# Refining a nanobody against a Mediterraneibacter helix-turn-helix regulator

The starting design is a nanobody modelled with all three CDR loops against a helix-turn-helix transcriptional regulator from Mediterraneibacter. Every structure here, and every gain, loss or lack of change, is computed rather than measured.

Target sequence: MLEYKSTEQFLHDYRKYLNEKGITNAHVARKMNISPQQLQNIFKKKQLNIIDLKKLCNAIDLEFIIDIKARE

Starting nanobody: QVQLVESGGGLVQAGGSLRLSCAASGYTFSIDSMGWFRQAPGKEREGVAAMYWEDGETLYADSVKGRFTISRDKGKNTVYLQMDSLKPEDTATYYCAALSEDGPYAGKFHWGQGTQVTVSS

The predicted pose of the binder on its target:
């Protein structure tokens, strides 16, 4: 399960997941309908918007879920 | 045809160090990543460390983070794994792996023959 705590940690964990599953960057770029360079630009971002997060997850058939809970 | 040649395994006392190397030859396609997996008897093969070839981003299993360091010589298609502070639980066969980015083998790992690392207590 991938968890978002920060953009840097999420992108690192996402790329680790890709490698463990044998999913190439070229495959992800094709699924997102973007160039390989555009994907590399996404991997360098300091912040990701929710649209980019959903697209990254969808590219590898992961469900993107946001859960907001009340504090006690 | 891609060939991966590993070296550097062996027997070492706990707390010791080993350095693995792996050179890829015969590559006619782009490399997505190179690195190491390991498998102990009766266990599933697990990723240890890897490096993405285009931008040099490194990946580590949590169990080796801070103790193992992956590095490369991009011009020689060679990766190195410096293994420090070795523990008995690091005992395994270590396999070099390269992931093809494109061509007829896109998305497939190429594997070395494996090198044994044994860490005694």
């Amino acid at each position: 399960m991938l968890e978002y705590k920060s953009t840097e940690q999420f992108l690192h964990d996402y790329r680790k997941y890709l490698n463990e599953k044998g999913i190439t960057n070229a495959h992800v770029a094709r699924k997102m309908n973007i160039s390989p360079q555009q994907l590399q630009n996404i991997f360098k971002k300091k912040q990701l918007n929710i649209i980019d997060l959903k697209k990254l997850c969808n590219a590898i058939d992961l469900e993107f879920i946001i859960d907001i809970k009340a504090r006690e | 045809q891609v060939q991966l040649v590993e070296s550097g395994g062996g027997l070492v006392q706990a707390g010791g160090s080993l350095r693995l190397s792996c050179a890829a030859s015969g590559y006619t396609f782009s490399i997505d990543s190179m690195g190491w997996f390991r498998q102990a008897p009766g266990k599933e093969r697990e990723g240890v460390a890897a490096m993405y070839w285009e931008d040099g981003e490194t990946l580590y299993a949590d169990s080796v983070k801070g103790r193992f360091t992956i590095s490369r010589d991009k011009g020689k298609n060679t990766v190195y794994l410096q293994m420090d502070s070795l523990k008995p639980e690091d005992t395994a066969t270590y396999y070099c792996a390269a992931l093809s980015e494109d061509g007829p083998y896109a998305g497939k790992f190429h594997w070395g023959q494996g090198t044994q690392v044994t860490v005694s207590s």

Numbering runs sequentially along each chain and follows no antibody scheme. CDR2 lies along a target helix bearing H12, R15, K16 and N19, and the binder's framework residues Y60 and D62 also reach target K16. In CDR1, S33 hydrogen-bonds to target N19, while D32 meets target T24 and N25. CDR3 covers the target loop containing G22 and T24, along with target A26 in the next helix.

Each variant is built on the best design so far, called the reference, and compared with it. The starting design is the first reference.

## CDR3 and the CDR2 strand

A106R, in CDR3, leaves predicted affinity about the same. The alanine has no steady contact with the target, and the arginine ends up near target R30. Two positive charges make an unpromising pair, but a flexible side chain may be able to limit the repulsion. The mutation is not kept.

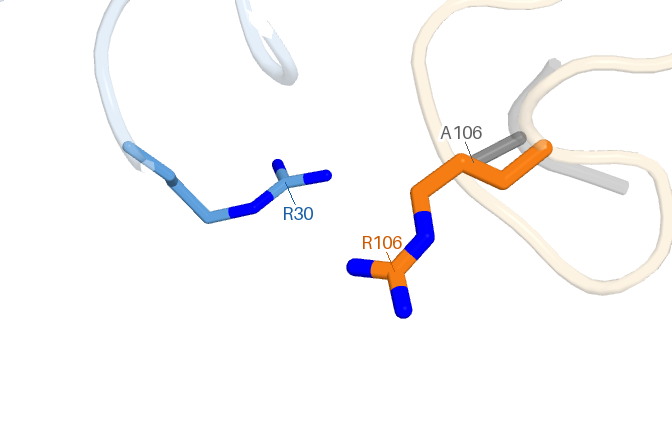
A106R near target R30, with the old side chain in gray, the new one in orange and target residues in blue. Here and below, any dashes link polar atoms that lie close in one sampled model; a bond that most other predictions lack is treated as absent in the text.

With E57Y, in CDR2, predicted affinity rises sharply. The glutamate rests against target R15 without forming a salt bridge. Tyrosine keeps that contact, packs against target H12 and hydrogen-bonds to it as well. An aromatic ring can lie against the flat groups of histidine and arginine, which probably serves better here than an unpaired charge. This variant becomes the reference.

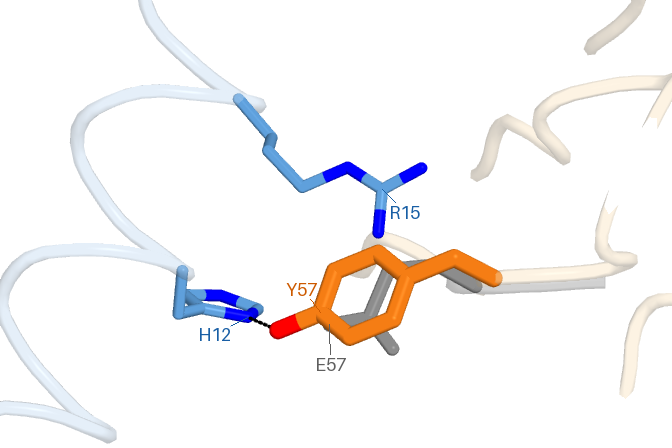
E57Y beside target H12 and R15.

The CDR3 pair A106R/F109R brings a large predicted gain. Binder F109 lies against target G22, whereas R109 hydrogen-bonds to the backbone of target N19. Carbonyls near the end of a helix are often good partners for arginine. Binder R106 again sits near target R30. Its earlier neutral result points toward position 109, although F109R is not tested alone. Both mutations join E57Y in the reference.

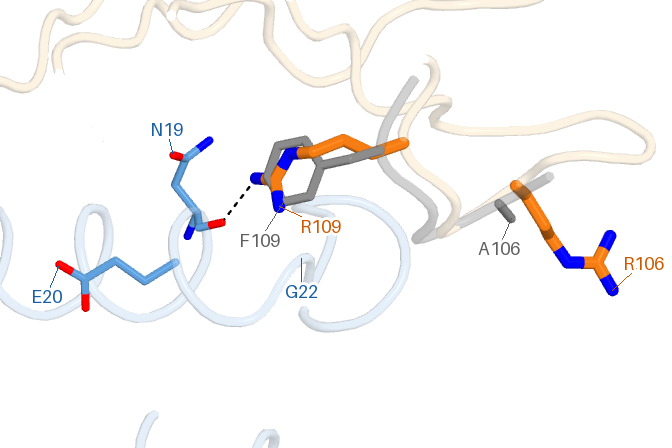
F109R and A106R, shown with target N19, E20 and G22.

## Around target N19

A50Y, in CDR2, is predicted to destabilize the complex severely. Alanine only grazes target N19. Tyrosine packs against it, but the hydrogen bonds from binder S33 to target N19 and from binder Y57 to target H12 disappear. The ring seems to crowd its neighbors, and new contacts made by binder L59 and R109 do not compensate. The reference keeps A50.

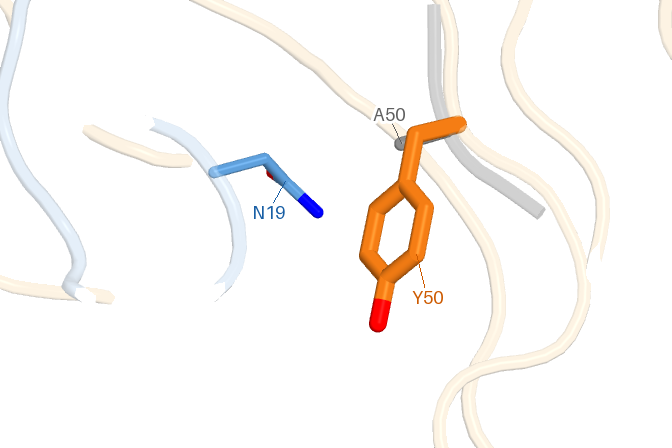
A50Y next to target N19.

For S33G, in CDR1, computed binding goes down steeply. The serine hydroxyl hydrogen-bonds to target N19, while glycine makes no lasting contact. The missing bond, perhaps with a looser backbone, is the likely cost, even though binder Y105 gains a contact with target H27. Serine stays.

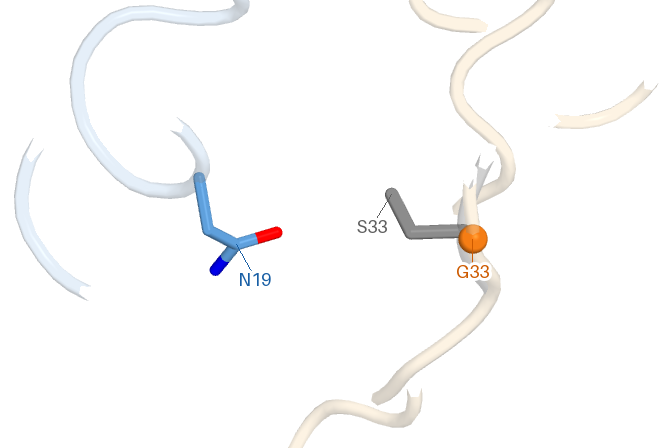
S33G alongside target N19.

The CDR2 variant L59Y is predicted to bind far more weakly. Leucine spans target R15, K16 and N19. Tyrosine still packs against the latter two and adds a hydrogen bond to target N19, but gives up R15. An extra polar bond apparently cannot replace leucine's fit along the helix, and the variant is dropped.

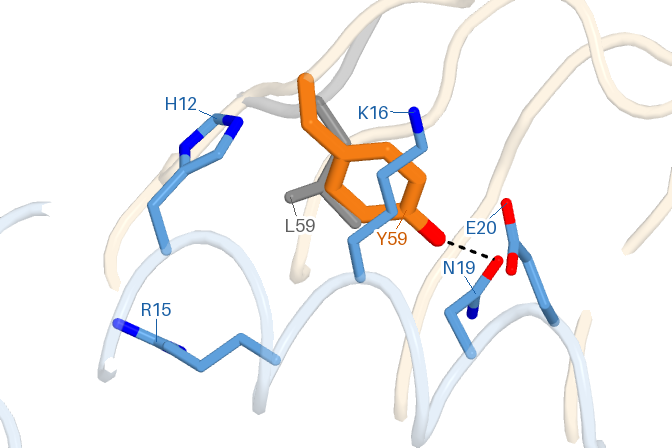
L59Y with target H12, R15, K16, N19 and E20.

## The target's R15 helix and adjoining loop

Y52E/E101W changes CDR2 and CDR3 together and gives a large predicted loss. In the reference, Y52 hydrogen-bonds to the backbone of target R15 and N19 and packs against target R15 and N25. Glutamate instead forms a salt bridge with that arginine and a hydrogen bond to target N25. Binder W101 keeps the old glutamate's contact with target A26 and adds T24. Elsewhere, binder D62 gains a salt bridge with target K16, and binder S33 loses its bond to target N19. The lost hydrogen bonds may outweigh the new charge pairs, but neither mutation can be blamed separately. Neither is kept.

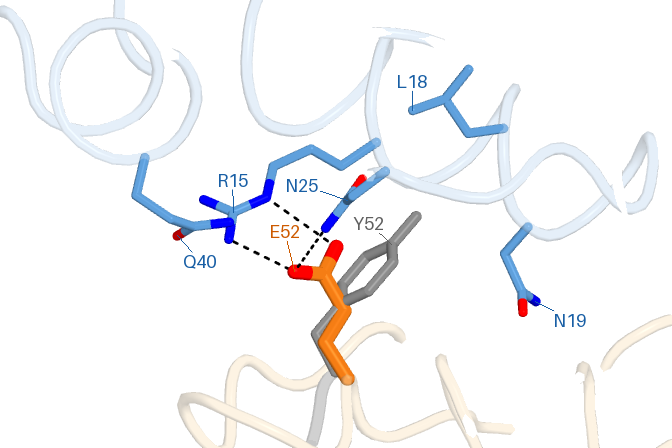
Y52E among target R15, L18, N19, N25 and Q40.

With Y57N/L59F, both in CDR2, predicted affinity falls a long way. The short asparagine only brushes target H12 and R15, giving up tyrosine's packing and hydrogen bond. Phenylalanine touches target H12, R15 and K16 but, unlike leucine, misses N19. Binder Y52 also parts from target N25. Either mutation could be responsible, and the reference stands.

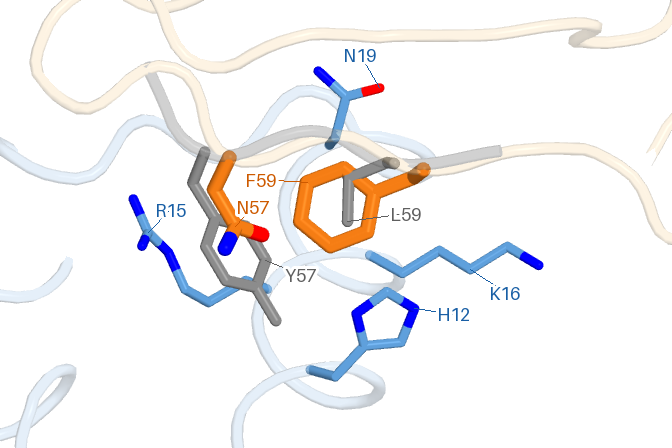
L59F and Y57N with target H12, R15, K16 and N19.

L99V, in CDR3, is predicted to destabilize the complex greatly. Leucine lies against G22 and T24 of the target loop, which valine, one carbon shorter, scarcely reaches. The backbone hydrogen bond from binder Y60 to target K16 is lost too. Reach appears to matter as well as hydrophobicity, and L99 remains.

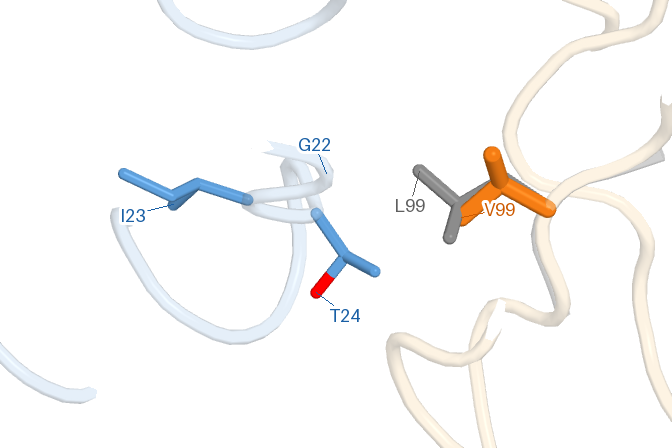
L99V by target G22, I23 and T24.

Computed binding goes down with Y52L, in CDR2. Leucine preserves packing against target R15, but it loses target N25 and has no hydroxyl to bond with the backbone of target R15 and N19. Those losses probably account for the decline, which a salt bridge gained between binder D62 and target K16 does not offset. Tyrosine is retained.

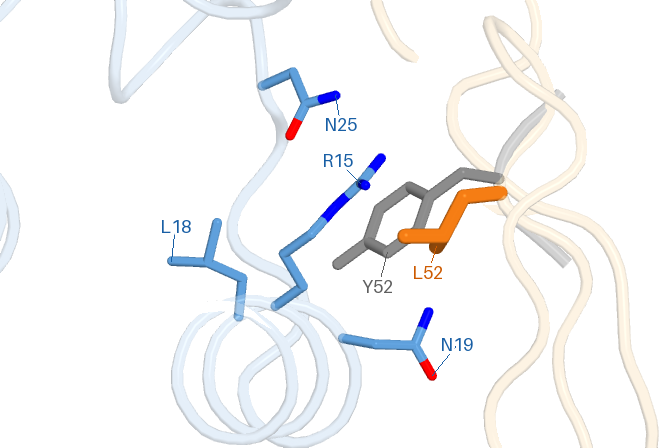
Y52L with target R15, L18, N19 and N25.

D32L/E101I, in CDR1 and CDR3, produces a steep predicted loss. Binder D32 packs against target T24 and hydrogen-bonds to the backbone of target N25; leucine cannot form that bond and only skims the threonine. Isoleucine loses the glutamate's contact with target A26. The whole nanobody shifts, with its Y60 bonding to target H12 in place of K16 and its D62 approaching the similarly charged target D13. One or both replaced acids may help position the binder, and both stay.

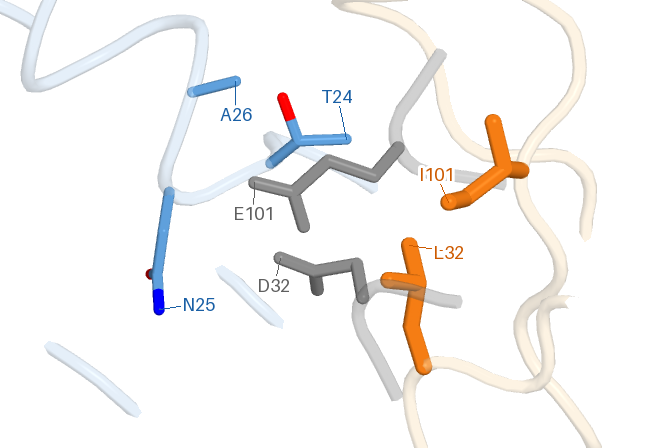
D32L and E101I near target T24, N25 and A26.

## CDR2 opposite target H12 and R15

Y57W is predicted to bind much more weakly. Tryptophan still packs against target H12 and R15, but lacks tyrosine's hydrogen bond to the histidine. Nearby, binder L59 loses target R15, and binder Y60 loses its backbone bond to target K16. Together with the glutamate and asparagine results, this suggests that the site suits both tyrosine's size and its hydroxyl. The reference keeps Y57.

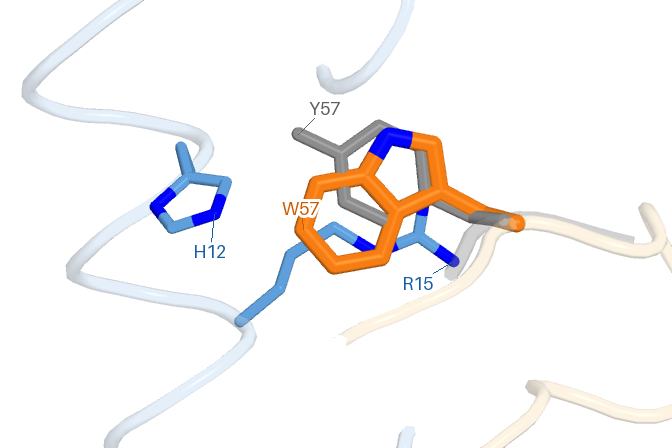
Y57W beside target H12 and R15.

With D55L, predicted affinity falls sharply. Aspartate forms a salt bridge with target R15, whereas leucine rests against target Q40. Binder Y57 and Y60 lose their hydrogen bonds to the helix, although binder R106 leaves target R30 and gains contacts with target I23 and T24. The charge pair plausibly holds CDR2 in place, and the aspartate stays.

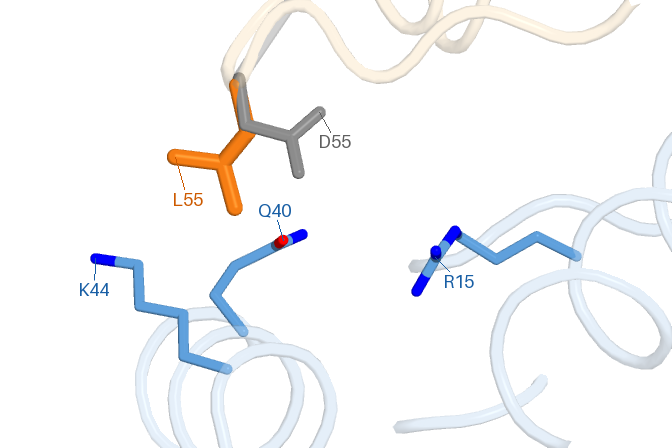
D55L with target R15, Q40 and K44.

## Where the target helix meets the loop

S33Y, in CDR1, gives a large predicted loss. Serine's hydrogen bond to target N19 has no identifiable replacement, because the variant cannot be placed reliably on the target. The ring may be too bulky, but there are no dependable contacts to confirm this. The variant is set aside.

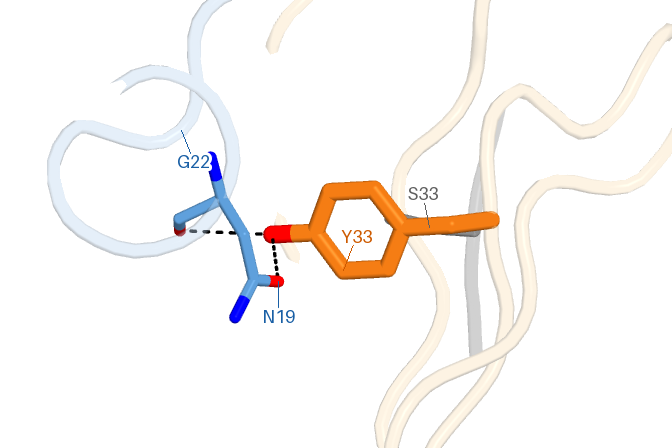
S33Y near target N19 and G22.

For R109G, in CDR3, computed binding goes far down. Glycine loses arginine's hydrogen bond to the backbone of target N19 and makes no steady contact of its own. Binder E101 picks up target T24, and binder R106 is no longer close to target R30, yet neither change rescues the variant. This single mutation supports a role for binder R109, though glycine's flexibility may add to the cost. Arginine is retained.

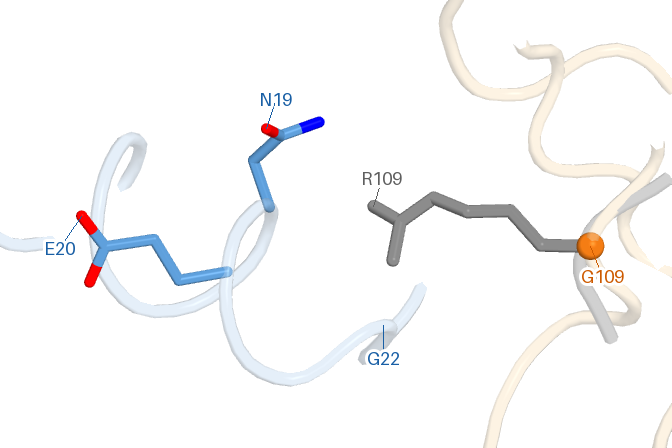
R109G with target N19, E20 and G22.

D55N/L99I, in CDR2 and CDR3, is predicted to destabilize the complex strongly. Asparagine removes the charge that pairs with target R15, and isoleucine moves the branch of the side chain covering target G22 and T24. Both changes look conservative, but the modelled placement is too uncertain to explain the loss or divide it between them. Neither is carried forward.

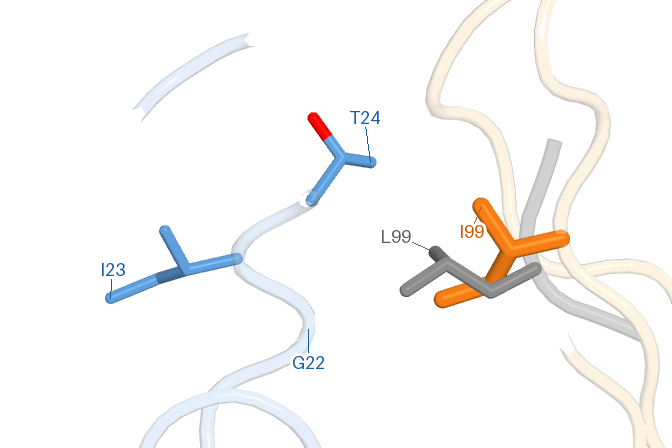
L99I with target G22, I23 and T24, the variant overlaid on the reference pose.

Predicted affinity falls steeply with A50L, in CDR2. Leucine presses against target N19, which alanine hardly reaches, while binder S33 and L59 lose their contacts with that residue. The hydrogen bond from binder Y57 to target H12 also goes. The resemblance to A50Y suggests that bulk here displaces more useful interactions. Alanine stays.

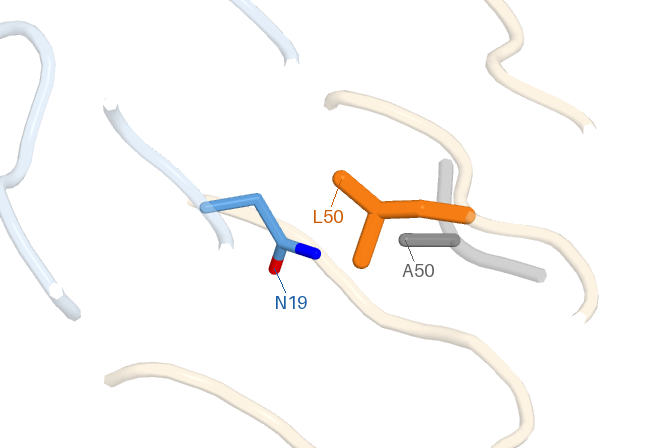
A50L next to target N19.

S33Q/R109L, in CDR1 and CDR3, is predicted to bind far more weakly. It replaces two hydrogen-bond partners of target N19: glutamine is polar but longer than serine, and leucine's side chain cannot donate a bond as arginine's does. No trustworthy arrangement of the complex emerges, so the cause remains unresolved. The reference is unchanged.

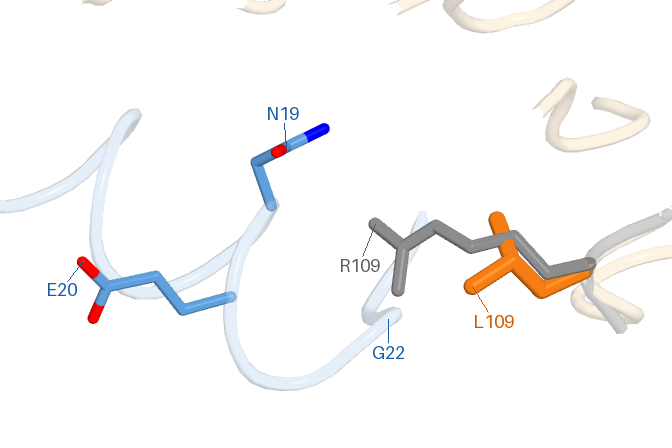
R109L with target N19, E20 and G22, the variant superimposed on the reference pose.

## The whole interface

The best design is E57Y/A106R/F109R. Its interface is modelled with confidence, and its predicted affinity is far above that of the starting nanobody.

Final sequence: QVQLVESGGGLVQAGGSLRLSCAASGYTFSIDSMGWFRQAPGKEREGVAAMYWEDGYTLYADSVKGRFTISRDKGKNTVYLQMDSLKPEDTATYYCAALSEDGPYRGKRHWGQGTQVTVSS

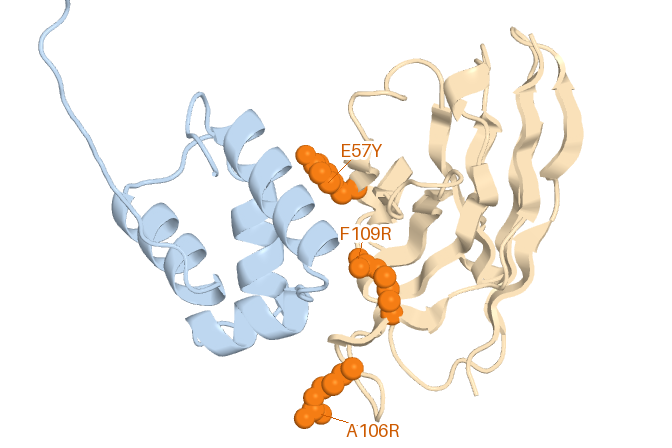
The final complex, with the target in pale blue, the binder in pale orange and the side chains of E57Y/A106R/F109R as orange spheres.

Along the target helix from H12 to N19, the predictions favor close packing combined with well-placed polar groups. On the binder, that means tyrosine at 57 for target H12 and R15, tyrosine at 52 for the helix backbone, a negative charge at 55 for target R15, and leucine at 59 lying across the helix face. Around target N19, they favor a small hydroxyl at binder position 33, a backbone-binding arginine at 109, and alanine at 50 to leave room.

At the target loop and the helix beyond it, the predictions favor leucine's reach at binder position 99 and the retention of binder D32 and E101, though these acids are changed only in double mutants. Binder R106 is carried along without evidence of a benefit of its own.

The changes to avoid in the binder are bulk at 33 or 50, glycine at 33 or 109, and hydrophobic replacements for side chains that make hydrogen bonds or salt bridges. In these models, a new contact is a poor trade when it disturbs the existing bonds to the target helix.